# Designing a minibinder for a C2 NT-type domain

The target is a C2 NT-type domain-containing protein from Euteleostomi, the bony vertebrates, and the sequence used here may cover just one domain of it.

Target sequence: MAFFVKKKKFKFQTHLTLEELTAVPFVNGVLFCKLRLLDGGDFVATSSREEVQENCVCWKKRFTFVCKMSTNPTTGVLDSAICRVSVRKELKGGKTYSKLGFTDLNMAEFAGSGSAVRCCLLEGYNTKNTRQDNSILKARDFVLPLNRQLKIRICS

Starting binder, 68 residues: SDEAADTMIVFLYAALQNFRRRGLEDSRAYRQLEQALEEVKATPGQGMSYGLELSKDPAKLTIEPANQ

In silico complex, binder last:
């Protein structure tokens, strides 16, 4: 039970496509991502396990979830809502993994932009077996109101 | 106003801000977003629907009532 709810939150349907990781600094391995909505909901998901090929890993996996966001009451601007994407590499035996890095995607930045592509450098490498920070995560997302009266069509 | 109308208002504010960041304040689409926002605020009931098609080409952005 929350006693400190002071701001109204609005529900948005979020479509996040995890596209690929490029500039991977090794030629072998099995990578997967864990996605976690840090605020605005309890979404957690894991991508498929994919092999490194030509210094890239492709997932092309679409996730759909509800994200609750509040606004700045003065400006109407959406407060941030972070989805963290953690990239992980399986270790020998497949029972454990190492965390290669992560990126934080602010879902509020995509509201009203249509389908947008983000190319993000990984952050948060640990001290052992840390990748160089040149690897780039590509994700596509868009955020729609959970509202049957507003229909949005994406054209490119 | 009900929750659906409030969510639409919040989304329209976000869309207007997105257009301002892109320098599209003089566009027809921006004016349509402003009008849609004012209409939703004035009549928050169930009788309004909007179709919004977002494109990389601002000249192709359209906003129309969804129920026709």
């Amino acid at each position: 039970m929350a006693f400190f709810v002071k701001k109204k939150k609005f529900k948005f349907q979020t479509h996040l496509t995890l596209e690929e990781l490029t500039a991977v600094p090794f030629v072998n391995g099995v990578l997967f991502c864990k996605l976690r909505l840090l605020d605005g909901g309890d979404f957690v998901a894991t991508s498929s396990r994919e092999e490194v090929q030509e210094n890239c890993v492709c997932w092309k996996k679409r996730f759909t979830f509800v994200c609750k966001m509040s606004t700045n009451p003065t400006t109407g601007v959406l407060d941030s809502a972070i989805c963290r994407v953690s990239v992980r590499k399986e270790l020998k035996g497949g029972k454990t993994y190492s965390k290669l890095g992560f990126t934080d995607l602010n879902m509020a930045e995509f509201a009203g932009s249509g389908s947008a592509v983000r190319c993000c450098l990984l952050e948060g490498y640990n001290t052992k077996n840390t990748r160089q920070d040149n690897s780039i995560l590509k994700a596509r997302d868009f955020v729609l109101p959970l509202n049957r009266q507003l229909k949005i069509r994406i054209c490119s | 106003s009900d929750e659906a109308a409030d969510t639409m208002i919040v989304f329209l504010y976000a869309a207007l801000q997105n257009f301002r960041r892109r320098g599209l304040e003089d566009s027809r689409a921006y004016r349509q977003l402003e009008q849609a926002l004012e209409e939703v605020k004035a009549t928050p009931g169930q009788g309004m629907s909007y179709g919004l098609e977002l494109s990389k080409d601002p000249a192709k952005l359209t906003i129309e009532p969804a129920n026709q």

The site is built mostly from strands and loops. It includes target residues F10 to F12, a loop region around T75 to L78, the stretch from A111 to S115, and the run from F142 to C155.

All structures and binding outcomes here are computational estimates, and none has been measured. Each mutant is compared with the baseline, meaning the best design so far, and every replacement is made in the binder. The first baseline is the starting design, which cannot be placed on the target with confidence.

## The first helix and the first strand

The first mutant changes M to A at position 8, in the binder's first helix, and predicted binding is unchanged. Alanine suits a helix but gives up methionine's long, flexible side chain. Neither version has a reliable placement, so there are no contacts to compare, and M8 stays.

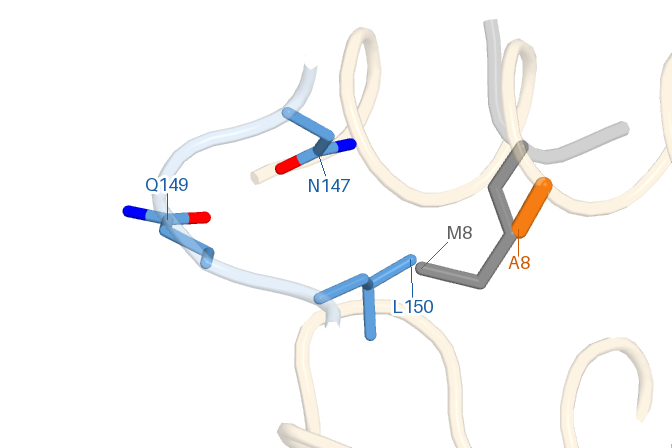
M to A at position 8 is shown near target N147, Q149 and L150, with the old side chain gray, the new one orange and target residues blue. These views use one predicted model apiece and draw its polar contacts as dashes; the text goes by what most predictions agree on, which may be fewer bonds.

Replacing D with S at position 6, in the same helix, is predicted to be harmless. It swaps a negative charge for a small hydroxyl group, but the binder's location remains uncertain either way. The baseline keeps D6.

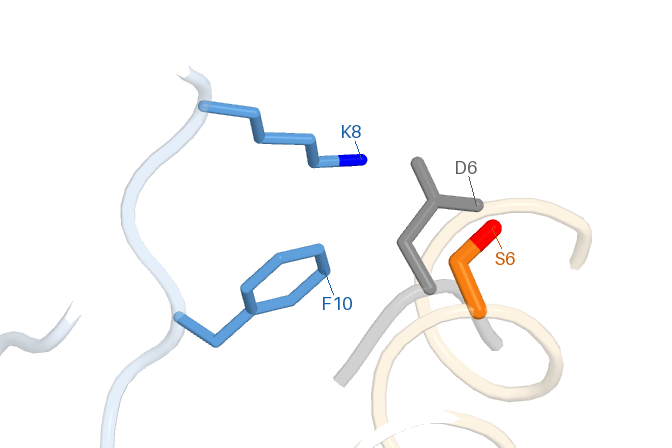
D to S at position 6 is shown beside target K8 and F10.

The next mutant combines M to K at position 48, in a loop, with L to I at position 54, in the first strand. The pair is predicted to strengthen binding, and it becomes the baseline. The binder now has a credible placement. Its K48 only grazes target Q149, while its I54 rests against target G114 and makes backbone hydrogen bonds with R153 and C155.

This is strand pairing, in which neighboring backbones satisfy each other's hydrogen-bonding groups. Isoleucine branches close to the backbone and favors strands, which may help. Since the replacements arrive together, however, neither can be given the credit.

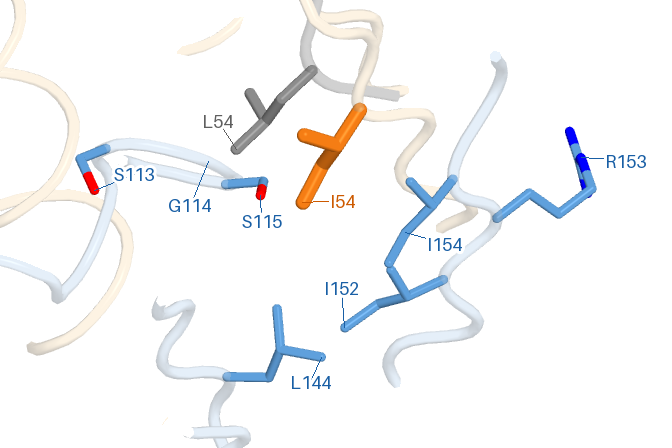
L to I at position 54 is shown among target G114, L144, I152 and R153.

Changing F to Y at position 11, in the helix, along with L to F at position 52, in the strand, gives a predicted loss. In the baseline, binder F11 lies against target F12, G112 and P145. Binder L52 meets target L150 and I152, and its backbone bonds to K151 and R153. The mutant adds a hydroxyl at one hydrophobic contact and a rigid ring at the other, and its placement becomes uncertain. Either change could be responsible, and both are dropped.

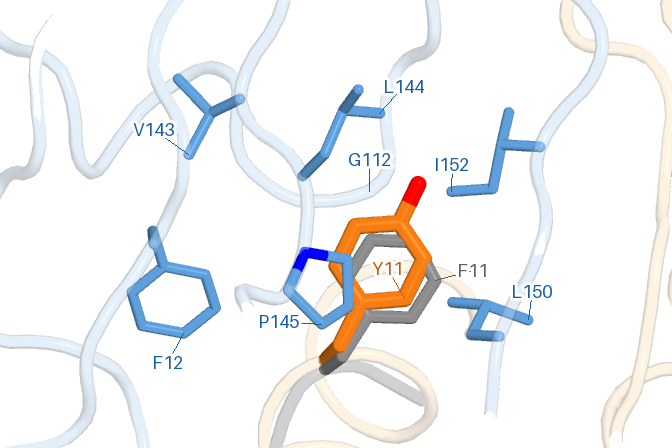
F to Y at position 11 is shown near target F12, G112 and P145.

## The helix face and the approach to the strand

V to W at position 10 is predicted to impair binding severely. The baseline's valine fits among target F10, T71 and L78, whereas the tryptophan mutant has no dependable binding arrangement. Both side chains are hydrophobic, so the likely problem is size: a double ring needs far more room than valine. V10 is retained.

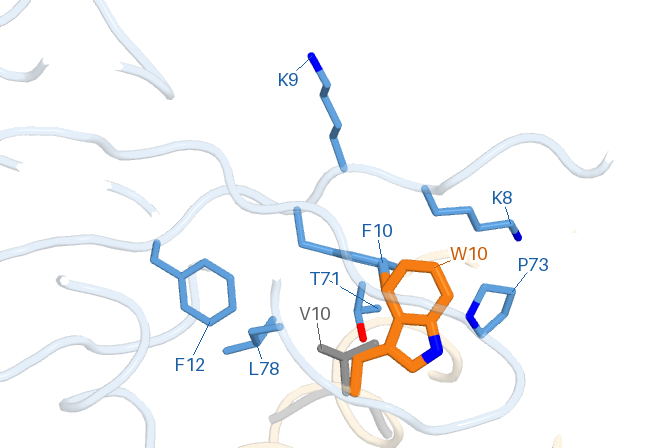
V to W at position 10 is shown with target F10, T71 and L78.

With Y to E at position 13, one turn further along the helix, predicted binding is unchanged. The tyrosine hydrogen-bonds to the backbone of target T75 and leans on G76 and V77. Glutamate makes no consistent contact, and binder N18 also loses touch with target G112. These interactions apparently contribute little, a reminder that a visible hydrogen bond need not be an important one. Y13 stays in the baseline.

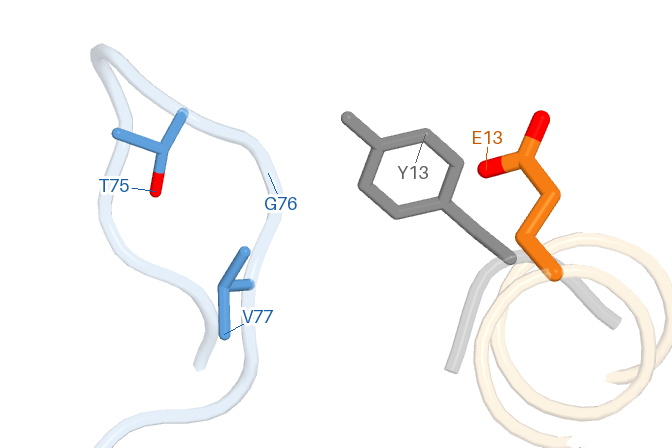
Y to E at position 13 is shown beside target T75, G76 and V77.

Pairing F to S at position 19, in the helix, with Y to F at position 50, in the strand, is predicted to be harmful. Binder F19 only brushes target G112, and binder Y50 forms backbone hydrogen bonds with target Q149 and K151. The mutant cannot be located reliably and is set aside. The contacts do not explain this well, since the first is marginal and phenylalanine could still make the backbone bonds.

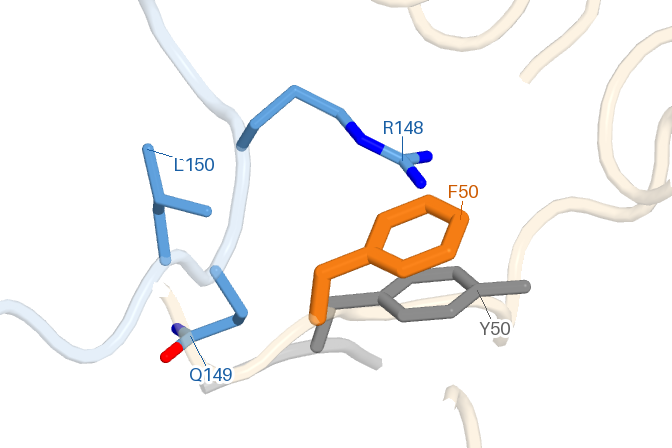
Y to F at position 50 is shown near target R148, Q149 and L150.

Another mutant joins F to Y at position 11 with Y to F at position 50, and predicted binding is reduced. One ring gains a hydroxyl where it meets target F12, G112 and P145. The other loses a hydroxyl where the binder's backbone pairs with target Q149 and K151. No trustworthy placement remains, and the baseline stands. Each replacement has so far appeared only with a partner, so their separate effects are unresolved.

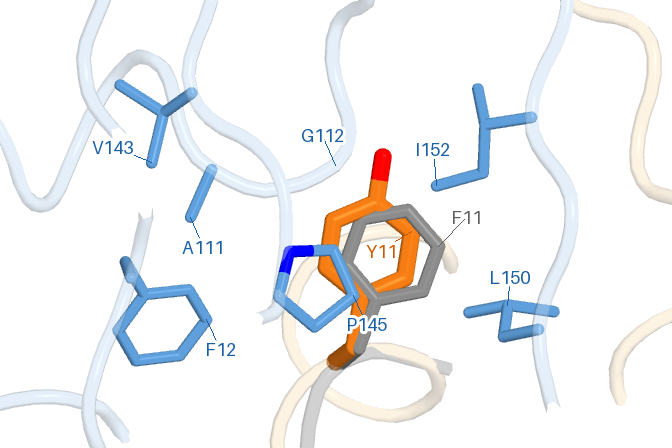
F to Y at position 11 is shown among target F12, A111, G112 and P145.

K to W at position 48 is predicted to weaken binding. Lysine makes only glancing contact with target Q149, yet with tryptophan the complex becomes ill-defined. So slight a contact hardly accounts for the result. A flexible, charged side chain may simply suit this loop better than a bulky aromatic one, and K48 is kept.

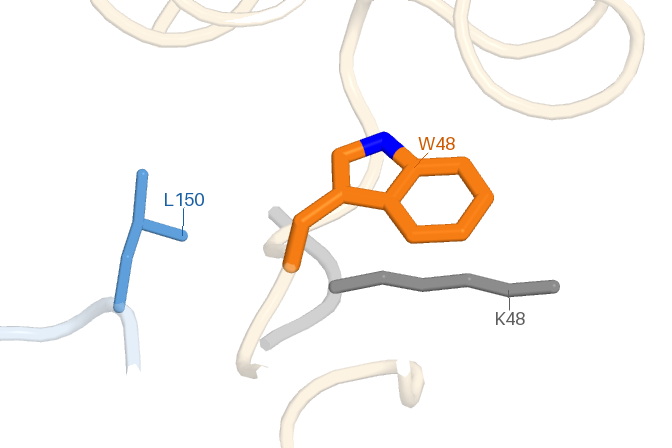
K to W at position 48 is shown near target L150.

Back in the helix, A to Y at position 14 brings a predicted loss. Alanine sits against target A111, and the tyrosine mutant has no clear position on the target. Contact between such short side chains implies a close approach, probably leaving little space for a ring. The baseline keeps A14.

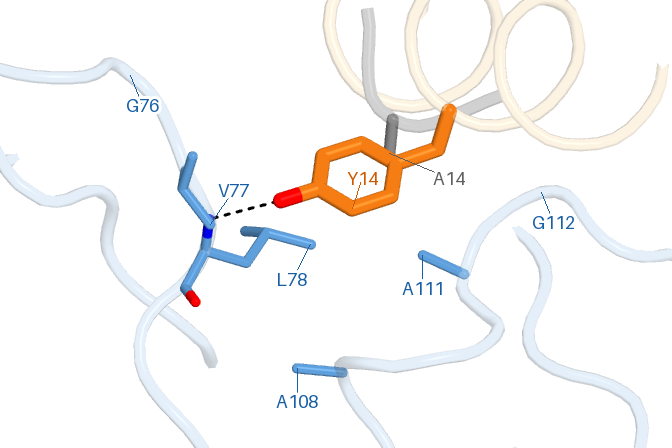
A to Y at position 14 is shown with target V77, L78, A111 and G112.

## Along the paired strands

Replacing I with Y at position 54 is predicted to be harmless. Tyrosine preserves the contact with target G114 and the backbone bonds to R153 and C155, and it also reaches F142, I152 and I154. Meanwhile, binder F11 loses contact with target F12. There is evidently room for a ring here, but its wider reach brings no net advantage, so I54 remains.

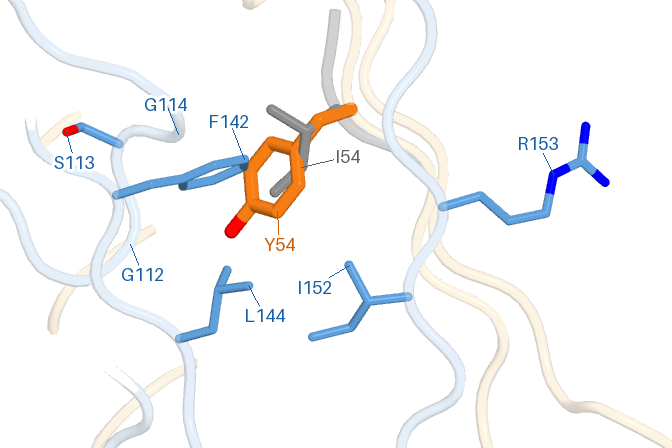
I to Y at position 54 is shown among target G114, F142, I152 and R153.

Y to F at position 50 together with L to P at position 52 is predicted to impair binding. In the baseline, these residues pair with the target's backbone at Q149, K151 and R153, and the leucine also touches L150 and I152. The mutant has no convincing placement and is discarded. Proline lacks a backbone NH and fits poorly within a paired strand, which makes it a plausible cause, although its effect is not isolated.

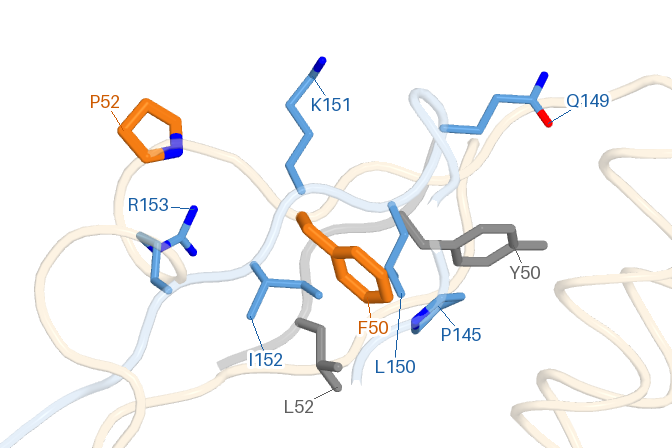
Y to F at position 50 and L to P at position 52 are laid onto the earlier design's pose, beside target Q149 to R153.

## The early turns of the helix

A to I at position 5 is predicted to be harmful. Alanine just skims target Q149, and with isoleucine the binder's location is uncertain. That light contact explains little. Isoleucine is bulkier and less favorable in a helix, and either property might matter. A5 stays.

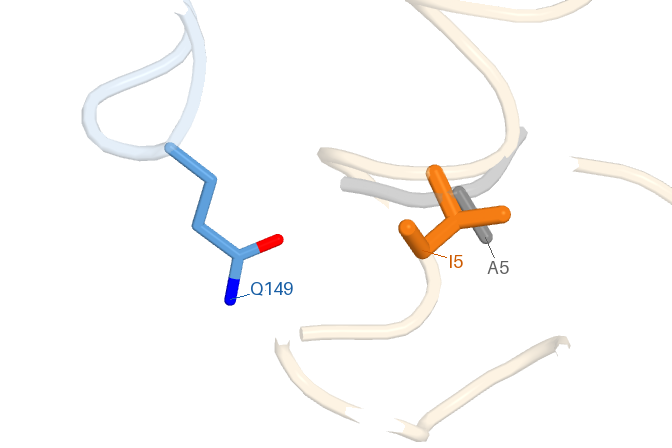
A to I at position 5 is shown next to target Q149.

When M changes to H at position 8, predicted binding is reduced. The baseline's methionine lies against target L150, while the histidine mutant lacks a reliable placement. A polar ring is probably a poorer partner for leucine than a flexible, nonpolar chain. Alanine made no difference here earlier, but that was in a design with no defined interface to lose. M8 is retained.

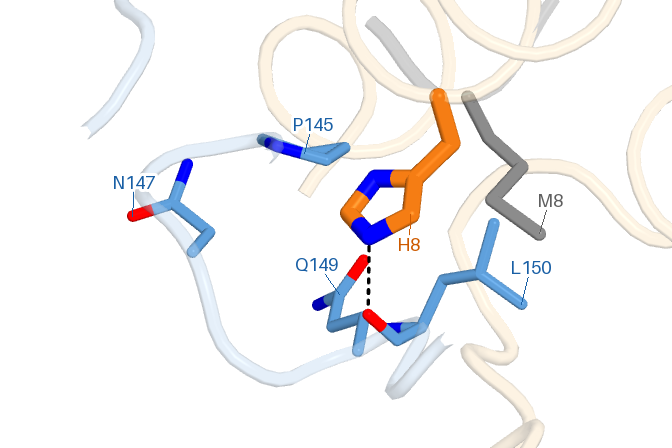
M to H at position 8 is shown near target P145, Q149 and L150.

T to L at position 7 is predicted to improve binding. Threonine touches only target P145, whereas leucine contacts F10, F12, P145, L146 and L150. Elsewhere, binder D6 gains contact with target F10, while binder F11 parts from target F12 and binder I54 from target G114. The likely explanation is that a longer, nonpolar side chain fills a hydrophobic pocket that threonine leaves largely empty. L7 enters the baseline.

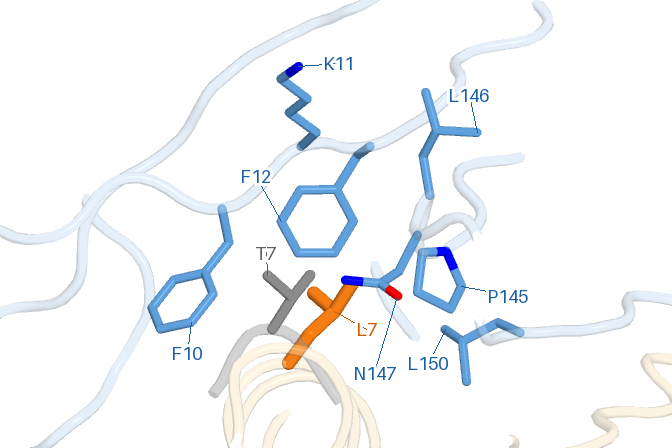
T to L at position 7 is shown among target F10, F12, P145, L146 and L150.

At the same spot, L to V at position 7 gives a predicted loss. Valine still meets target F10 and picks up N147, but it no longer reaches F12, P145, L146 or L150. Like threonine, it is short and branches next to the backbone. Being nonpolar therefore seems insufficient without leucine's reach, and L7 stays.

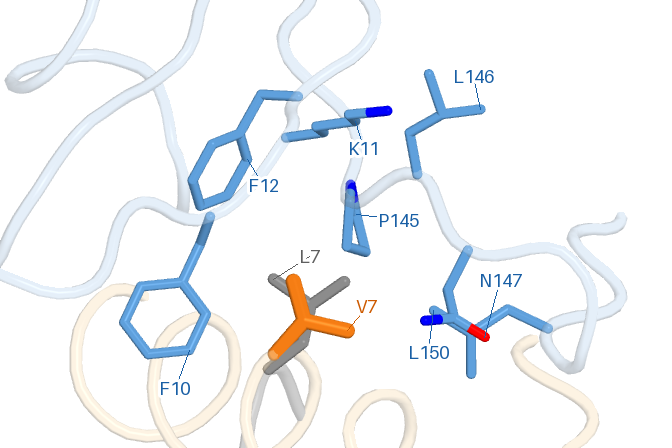
L to V at position 7 is shown with target F10, F12, P145 and N147.

## The middle of the helix and the loops flanking the strand

Combining F to D at position 11 with K to Y at position 48 is predicted to weaken binding greatly. Binder F11 now lies against target A111, G112 and P145, and binder K48 still skirts target Q149. The mutant has no well-defined complex and is dropped. Putting a short, charged side chain into a nonpolar contact is probably costly. However, an aromatic residue at position 48 was already unfavorable on its own, so both replacements may contribute.

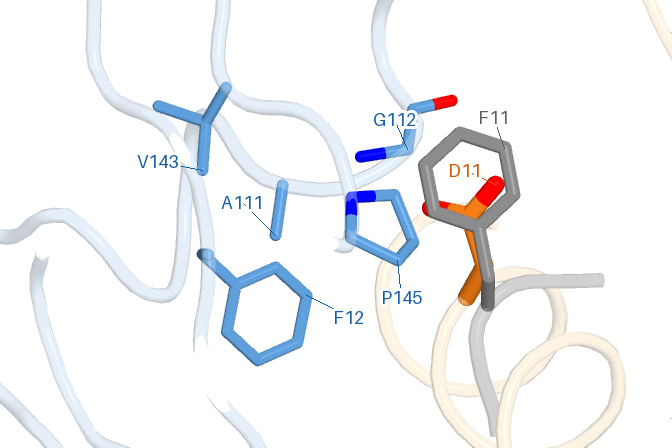
F to D at position 11 is shown near target A111, G112 and P145.

A to M at position 14, made with K to V at position 56, produces a large predicted loss. Binder A14 contacts target A111. Binder K56, in the loop after the strand, lies along target S115 and I154 and makes a backbone hydrogen bond with C155. The mutant cannot be placed with confidence. Methionine may crowd position 14, as tyrosine seemed to, and valine may be too short to take over lysine's contacts. The effects cannot be separated, and neither replacement is kept.

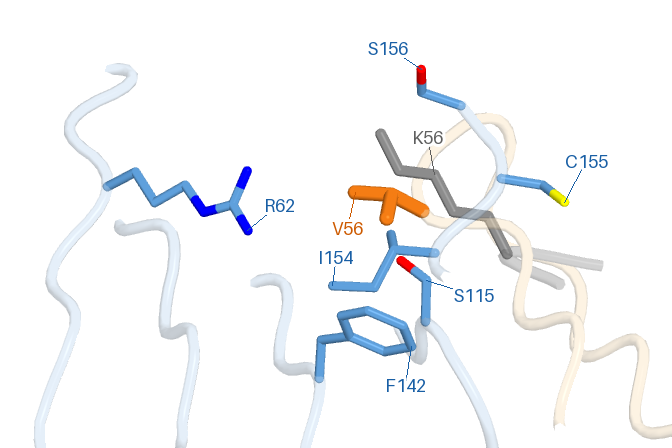
K to V at position 56 is shown beside target S115, I154 and C155.

F to Y at position 11, this time alone, is predicted to strengthen binding greatly and is carried forward. Tyrosine keeps phenylalanine's contacts with target A111, G112 and P145, adds F12, V143 and L144, and hydrogen-bonds to the backbone of G112 and V143. Binder L52, I54 and P58 gain contacts with target L150, P145 and S115, respectively, while binder Y50 loses contact with target L150.

The ring appears to preserve the hydrophobic fit while its hydroxyl finds polar backbone partners. The earlier mutants containing Y11 each carried a second replacement and lacked L7, so either difference could explain their predicted losses. A replacement cannot be judged solely from the combinations it appears in.

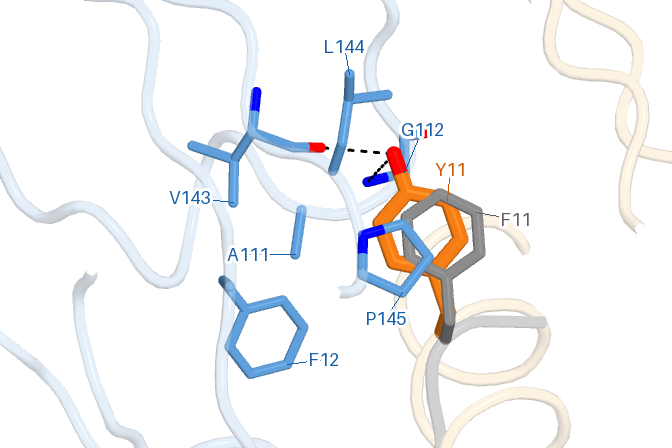
F to Y at position 11 is shown among target F12, G112, V143, L144 and P145.

## The whole interface

The best design carries T to L at position 7, F to Y at position 11, M to K at position 48 and L to I at position 54. Its predicted binding is greatly improved over the start, and its interface is modelled with confidence.

Final binder: SDEAADLMIVYLYAALQNFRRRGLEDSRAYRQLEQALEEVKATPGQGKSYGLEISKDPAKLTIEPANQ

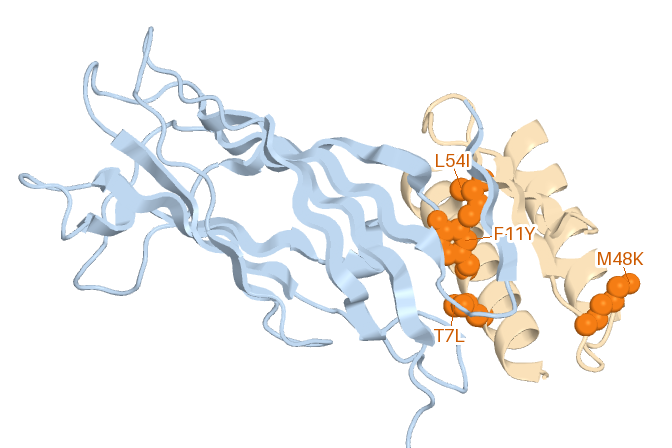
The final complex is shown with the target pale blue, the binder pale orange and the side chains that differ from the start as orange spheres.

## What this target wants from a binder

The predictions favor a helix lying across the target's hydrophobic surface, with a strand beside it that pairs with the target's backbone. The clearest preferences are at binder positions 7 and 11. Position 7 favors leucine, long enough to reach target F12, L146 and L150. Position 11 favors tyrosine, with its ring against target P145 and its hydroxyl available to the backbone of G112 and V143. Around these, the predictions favor modest valine at position 10, small alanine at 5 and 14, and nonpolar methionine at 8. Position 13 tolerates glutamate as well as tyrosine.

Binder Y50, L52, I54 and K56 carry the backbone pairing along target Q149 to C155. Leucine at 52 and isoleucine at 54 add hydrophobic contacts, and position 54 also accepts tyrosine. The final model includes salt bridges from binder D6 to target K8 and from binder E53 to target R153, but neither is shown to be necessary.

The predictions argue against large rings at positions 10, 14 and 48, isoleucine at 5, histidine at 8 and short, branched side chains at 7. With less certainty, because they appear only in paired replacements, they also discourage aspartate at 11, phenylalanine at 50, phenylalanine or proline at 52, and valine at 56.